# Mutating a nanobody against nematode cysteine-rich protein 1

A lysine in a loop near the amino terminus stands out in the site studied here on nematode cysteine-rich protein 1. Its long side chain offers both a hydrocarbon stem for packing and a charged tip for hydrogen bonding.

Target sequence: MPNCPKCNKPVYFAERKVSMGKDWHASCLRCFNEPCGKVLTPGGHSEHNGLPYCNLCYRALFGPKGYGHGGTESHTFHGGKTG

Starting nanobody: QVQLVESGGGSVQAGGSLRLSCAASGNTYSIWVMGWFRQAPGKEREGVAALRTWGGSTYYADSVKGRFTVSLDNAKNTVYLQMNSLKPEDTALYYCAASDEGSFLRRLAESYYDYWGQGTQVTVSA

Backbone model:
Amino acid sequence: MPNCPKCNKPVYFAERKVSMGKDWHASCLRCFNEPCGKVLTPGGHSEHNGLPYCNLCYRALFGPKGYGHGGTESHTFHGGKTG
Amino acid sequence: QVQLVESGGGSVQAGGSLRLSCAASGNTYSIWVMGWFRQAPGKEREGVAALRTWGGSTYYADSVKGRFTVSLDNAKNTVYLQMNSLKPEDTALYYCAASDEGSFLRRLAESYYDYWGQGTQVTVSA
């Protein structure tokens, strides 16, 4: 039985959110960026090094390679769902 | 609901050490921030230390930085406050608190925390 990556506790089917190939409690699937921490929707967020981020925080921290891209390439969606 | 129970308080001479424990029970997977607060007689309650339950980030009040360490045993749903080099001004009722908000910006603000323990007394004698 897969445990939630955040809390390492079982996720019951009725509360399950599937993202990044893992099962999460809804309250556990949040932006990892500490100032943010907003609740995320499966398929509607980014990932960096196996950790979930909202798309805004992902762009600010990692893409387009932080400051270096300087451009209109706003962010890379990486959730694994139809996206 | 989340319930918090502190333990480990007591009396110690200045320079000594104590370790406080806070055991969380109930819906613990919703907890994102754990904090320690203290209230000395006649003073307002103040934030001492905080920890984000995922990622391990910590934050300390300036008055305890370098002397106190907050840590988490996730398997036991227990947060600890290791208090070293204790001073008489550390004498207070120490509270454990928890928040289910994911942001770590307001980590020492009392209003950020929704769940509170009943407190454990720490007394540091000269």

All structures here are modelled, so every effect on binding should be read as a prediction rather than a measurement. Residues are numbered sequentially along each chain, without an antibody numbering scheme.

The lysine, target Lys6, meets the nanobody's first two binding loops, CDR1 and CDR2. A second target stretch, from Arg30 to Pro35, meets these loops and the third, CDR3. Each trial mutates the running best, initially the starting nanobody, and is compared with it.

Trial 1. Valine in place of Trp54 is expected to reduce affinity greatly. This CDR2 tryptophan rests against target Lys6, Trp24, Phe32, Leu51 and Pro52, a largely hydrophobic patch. The variant has no reliable pose, but a small branched side chain probably cannot cover a surface suited to an aromatic ring.

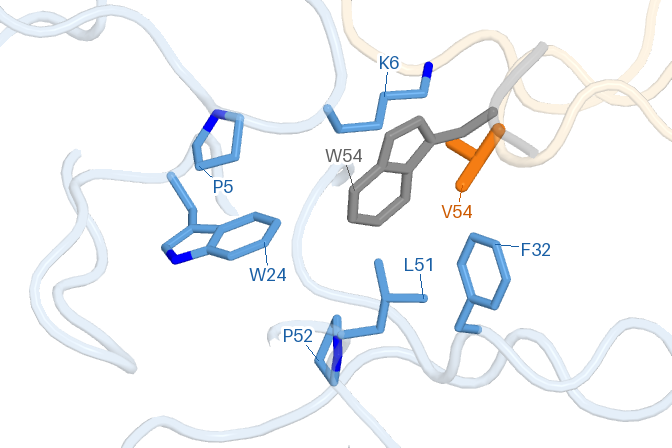
Valine (orange) in place of Trp54 (gray), laid onto the earlier pose, with target residues including Lys6, Trp24 and Phe32 in blue. The close-ups each come from a single predicted structure, whose polar contacts are dashed; some don't hold up in repeat predictions, and the text doesn't count them.

Trial 2. With lysine in place of Arg52 and glutamate in place of Gly55, the modelled interface deteriorates sharply. In CDR2, Arg52 hydrogen-bonds to the backbone of target Cys31 and Phe32 and lies against Glu34, while Gly55 only grazes target Phe32. Lysine may fail to reproduce arginine's spread of hydrogen-bond donors, or glutamate may repel Glu34.

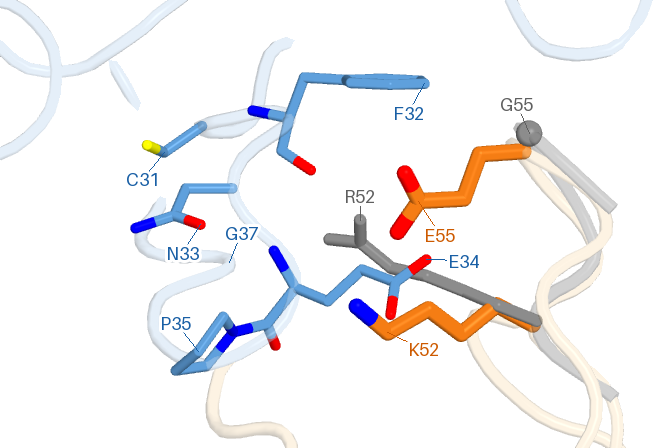
Lysine in place of Arg52 and glutamate in place of Gly55, overlaid on the earlier pose near target Cys31, Phe32 and Glu34.

Trial 3. Isoleucine in place of Gly55, paired with leucine in place of Ser103, comes out far behind in the prediction. Ser103, in CDR3, hydrogen-bonds to the backbone of target Pro35. Leucine has no hydroxyl to offer, and both mutations add bulk close to the target, so either could be responsible.

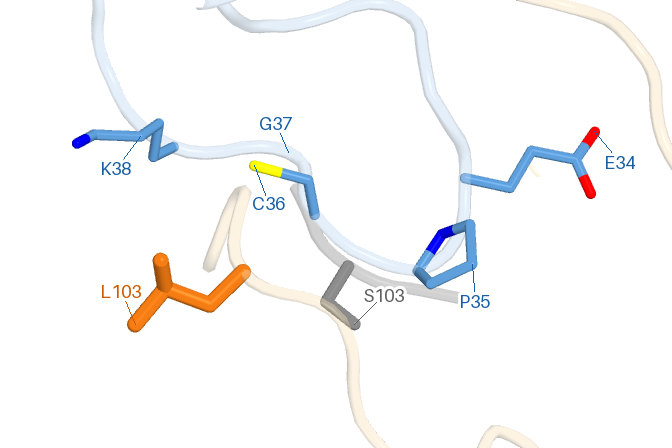
Leucine in place of Ser103, overlaid on the earlier pose near target Glu34, Pro35 and Cys36.

Trial 4. Serine in place of Tyr29 and phenylalanine in place of Trp32, both in CDR1, are together expected to reduce affinity. Tyr29 touches target Cys7, His25 and Cys28, and hydrogen-bonds to Glu15 and, through its own backbone, to Lys6. Trp32 lies against target Lys6, Cys28 and Arg30 and hydrogen-bonds to the Ser27 backbone. The new contacts are uncertain, and this pair alone cannot locate the cost.

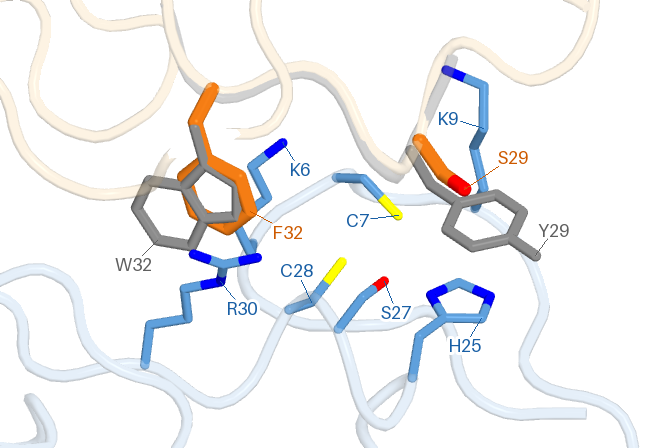
Serine in place of Tyr29 and phenylalanine in place of Trp32, with target Lys6, His25, Ser27 and Arg30.

Trial 5. The modelled interface deteriorates with phenylalanine in place of both Tyr29 and Trp54. Position 29 gives up the hydroxyl that can bond to target Glu15, and position 54 presents a smaller ring to the hydrophobic patch. Without a dependable pose or separate variants, neither change can be singled out.

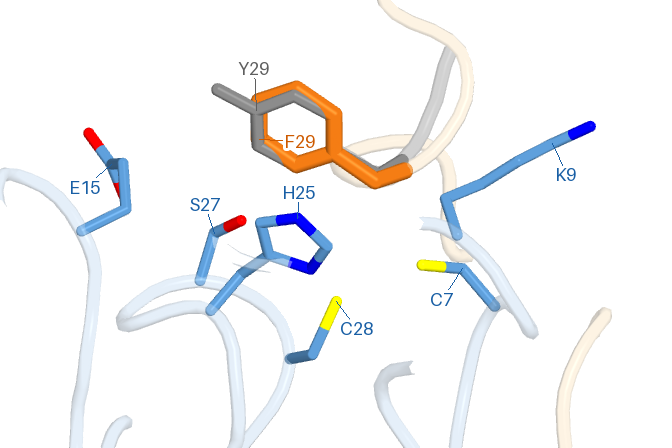
Phenylalanine in place of Tyr29, with target Cys7, Glu15, His25 and Cys28.

Trial 6. Phenylalanine in place of both Trp32 and Trp54 puts the design far behind in the prediction. Both tryptophans lean on target Lys6. Shrinking them together may loosen the packing around that lysine, although the variant cannot be placed well enough to show this.

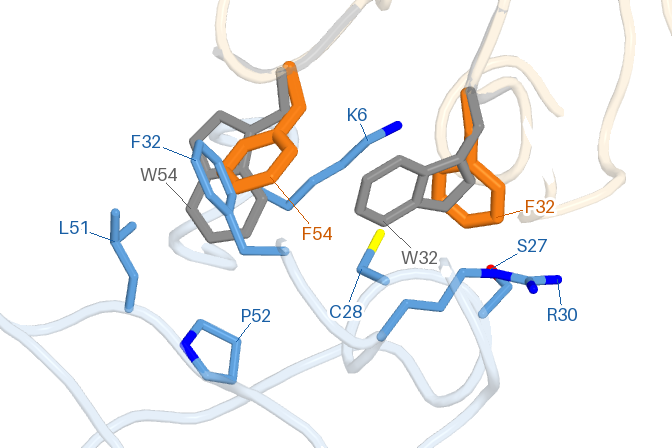
Phenylalanine in place of Trp32 and Trp54, overlaid on the earlier pose near target Lys6, Arg30, Phe32 and Leu51.

Trial 7. On its own, phenylalanine in place of Trp32 is expected to reduce affinity. Phenylalanine is smaller and lacks the ring NH that can bond to the backbone of target Ser27, so aromatic character alone appears insufficient here. This mutation could account for the loss in trial 4.

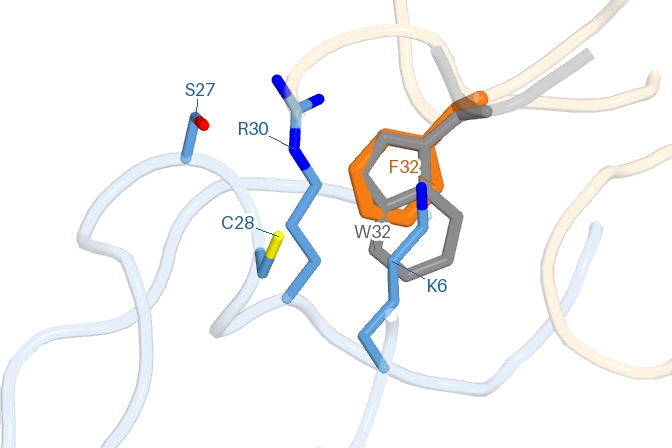
Phenylalanine in place of Trp32, with target Lys6, Ser27, Cys28 and Arg30.

Trial 8. With isoleucine in place of Gly55 and glutamine in place of Glu101, the design comes out far behind in the prediction. Glu101, in CDR3, only brushes target Arg30, though its charge may attract the arginine. Gly55 also makes little contact, but may provide clearance or a backbone shape that isoleucine cannot.

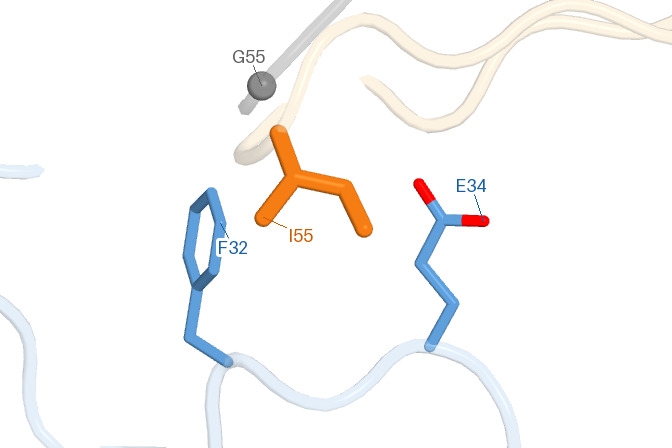
Isoleucine in place of Gly55, overlaid on the earlier pose near target Phe32 and Glu34.

Trial 9. Leucine in place of Ile31 and valine in place of Arg52 are expected to reduce affinity greatly. Ile31, in CDR1, bonds to target Lys6 through its backbone, which leucine could also do. Valine has no side-chain donors for the backbone of target Cys31 and Phe32, making it the likelier, though unproven, cause.

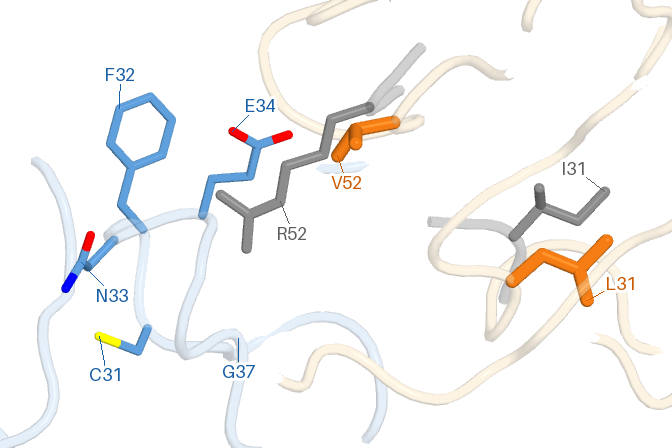
Valine in place of Arg52 and leucine in place of Ile31, with target Cys31, Phe32 and Glu34.

Trial 10. The modelled interface deteriorates severely with asparagine in place of Trp32. Asparagine can donate a hydrogen bond but has no broad face for target Lys6, Cys28 and Arg30. Since phenylalanine costs less, ring packing probably supplies much of this position's value.

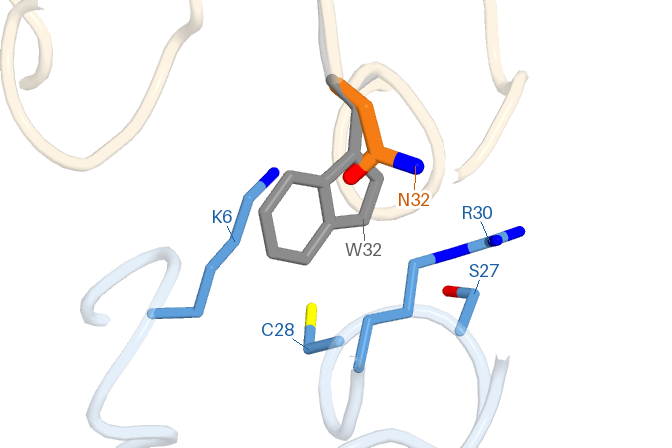
Asparagine in place of Trp32, overlaid on the earlier pose near target Lys6, Ser27, Cys28 and Arg30.

Trial 11. Arginine in place of Phe104 falls far behind in the prediction. This CDR3 phenylalanine rests on target Glu34, and their backbones share a hydrogen bond. Arginine could in principle form a salt bridge, yet no convincing pose emerges, suggesting that the ring's packing matters more than an opposite charge.

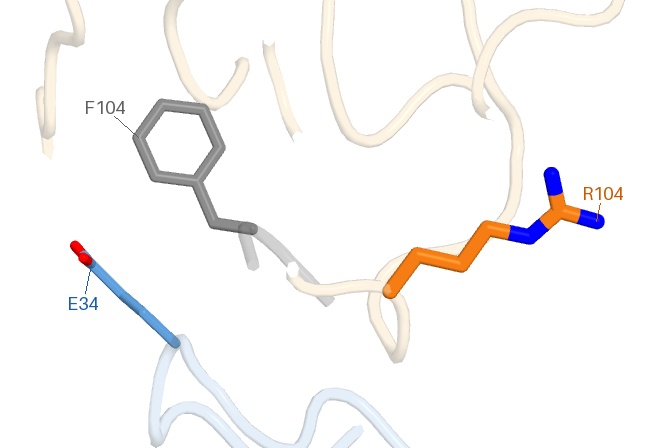
Arginine in place of Phe104, overlaid on the earlier pose beside target Glu34.

Trial 12. Glutamine in place of Trp54, with tyrosine in place of Gly55, is expected to reduce affinity greatly. A polar amide is probably a poor match for target Trp24, Phe32 and Leu51. A ring at the neighbouring binder position does not rescue the design and may itself crowd the loop.

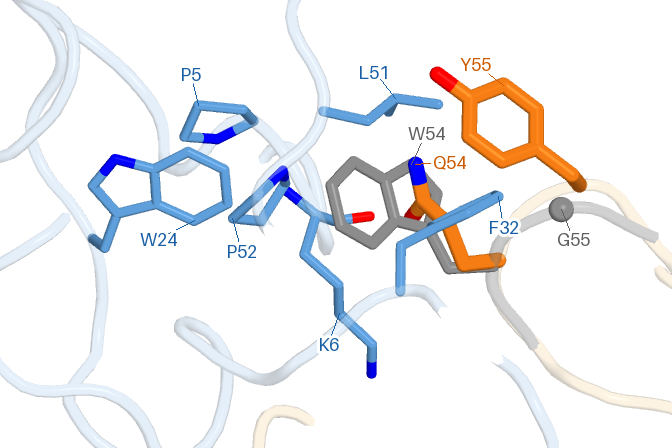
Glutamine in place of Trp54 and tyrosine in place of Gly55, overlaid on the earlier pose near target Trp24, Phe32 and Leu51.

Trial 13. With tyrosine in place of Met34 and phenylalanine in place of Trp54, the modelled interface improves, and both mutations enter the running best. Phe54 retains target Lys6, Trp24, Phe32 and Leu51, exchanging Pro52 for Pro5. Position 34, in CDR1, has no lasting target contact before or after. Because Phe54 also appears in trials 5 and 6, its value may depend on context. Tyr34 might support the loops from within, but neither mutation is tested alone.

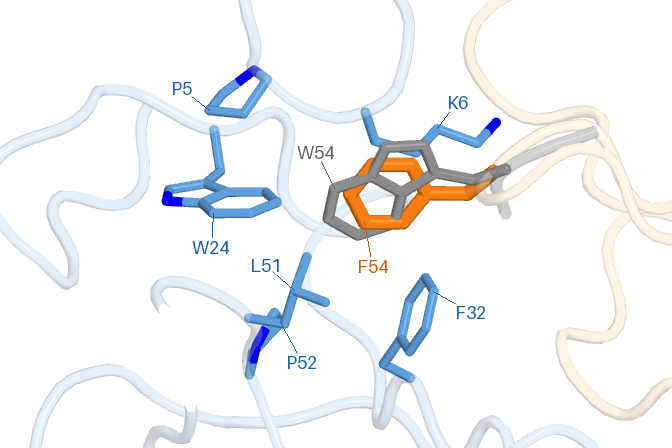
Phenylalanine in place of Trp54, with target Pro5, Lys6, Trp24, Phe32, Leu51 and Pro52.

Trial 14. Lysine in place of Arg106 leaves predicted affinity essentially unchanged and is not kept. Neither residue at this CDR3 position steadily touches the target. Elsewhere, the hydrogen bond from binder Tyr29 to target Glu15 disappears, which suggests that it contributes little.

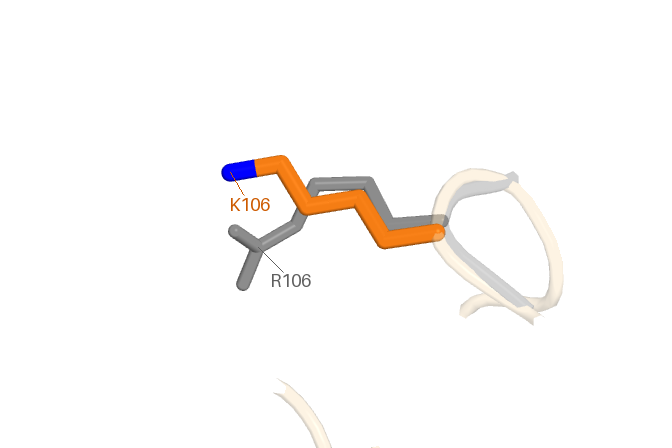
Lysine in place of Arg106, with no target residue near enough to draw.

Trial 15. Serine in place of Tyr29 and alanine in place of Ser30 come out ahead in the prediction, and both are carried forward. Ser29 loses contact with target Glu15 but keeps its backbone bond to Lys6 and its packing against Cys7 and His25. Ala30, like the serine before it, only skims target Lys6 and Ser27. The tyrosine ring thus seems dispensable, although the contacts do not explain the gain.

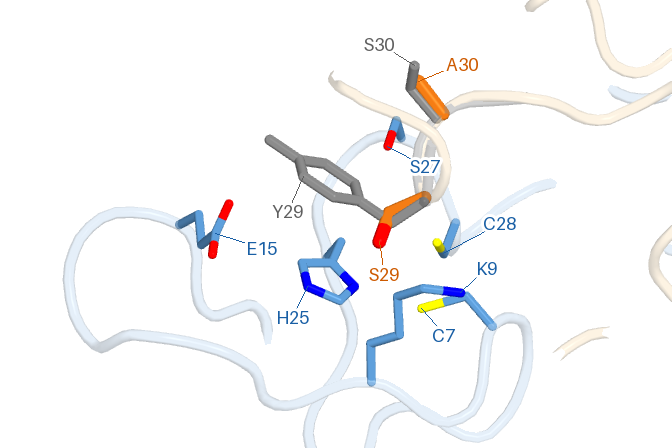
Serine in place of Tyr29 and alanine in place of Ser30, with target Cys7, Glu15, His25 and Ser27.

Trial 16. Tryptophan in place of Ser103 makes the modelled interface deteriorate sharply. In the running best, this serine hydrogen-bonds to the backbone of target Glu34 and Pro35. So close an approach probably leaves no room for an indole ring.

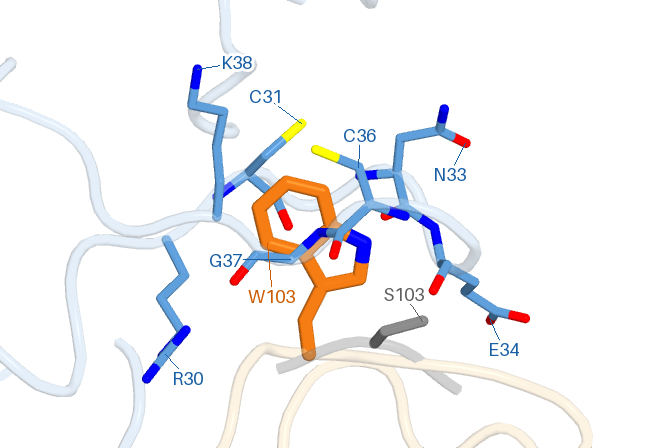
Tryptophan in place of Ser103, overlaid on the earlier pose near target Arg30, Glu34 and Cys36.

Trial 17. Aspartate in place of Ser103 is expected to reduce affinity greatly. Though small and polar, its carboxylate cannot donate hydrogen bonds and may repel the target's backbone carbonyls. Together with the leucine and tryptophan variants, this points to a need for a small, neutral donor.

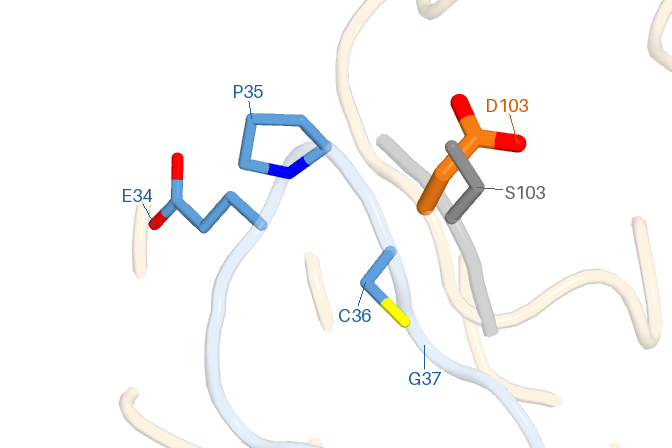
Aspartate in place of Ser103, with target Glu34, Pro35, Cys36 and Gly37.

Trial 18. Phenylalanine in place of Tyr112 is expected to enhance affinity and joins the running best. Neither ring at this CDR3 position has a persistent target contact, so direct contacts offer no explanation. Removing the hydroxyl may change how the loop settles against the nanobody.

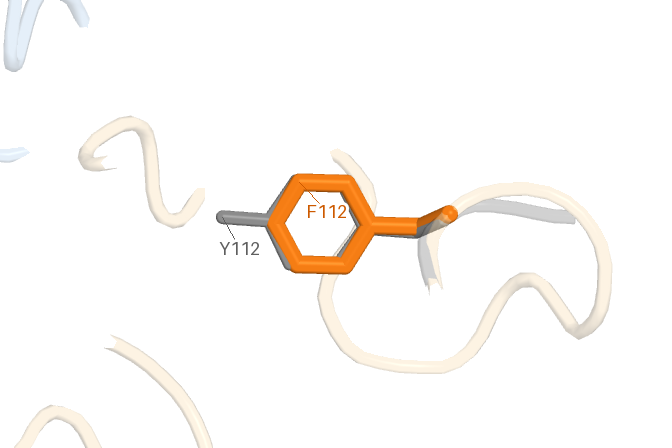
Phenylalanine in place of Tyr112, with no target residue near enough to draw.

The best design overall carries Ser29, Ala30, Tyr34, Phe54 and Phe112. It comes out far ahead of the starting nanobody in the prediction, although its interface is modelled with only moderate confidence.

Final sequence: QVQLVESGGGSVQAGGSLRLSCAASGNTSAIWVYGWFRQAPGKEREGVAALRTFGGSTYYADSVKGRFTVSLDNAKNTVYLQMNSLKPEDTALYYCAASDEGSFLRRLAESFYDYWGQGTQVTVSA

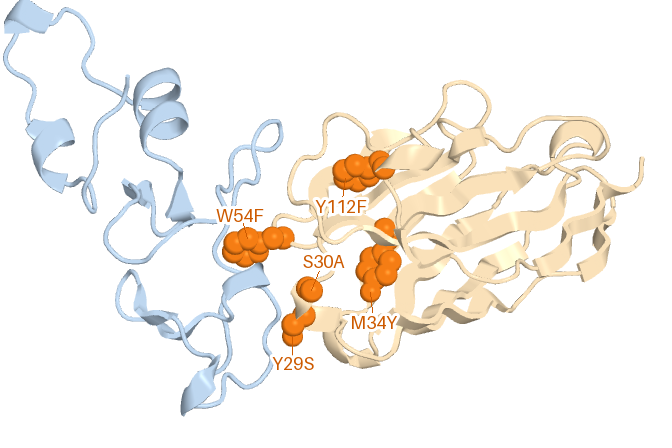
The final complex, with the target pale blue, the nanobody pale orange and the side chains that differ from the start as orange spheres.

Against this target, the predictions favor two binder aromatics around target Lys6. At position 32 they prefer tryptophan, which combines broad packing with a bond to the target's Ser27 backbone. At position 54 they favor a ring against target Trp24, Phe32 and Leu51, best realized here as phenylalanine accompanied by binder Tyr34. Binder Thr53 and the backbones of positions 29 and 31 also bond to Lys6, and position 29 can be small. Nearby, framework Asn74 and Asn77, both untested, bond to target Cys7 and Lys9 respectively.

Along the target stretch from Arg30 to Pro35, the predictions favor hydrogen bonds to the backbone, supplied by the binder's long Arg52 and small Ser103, with Phe104 resting on target Glu34. Binder Ser57, Asp100 and Leu105 add untested contacts. The models argue against nonaromatic residues at binder positions 32 and 54, bulk or negative charge at 103, and arginine at 104. Replacing Arg52 or Gly55 also looks unfavorable, though that evidence comes only from paired mutations.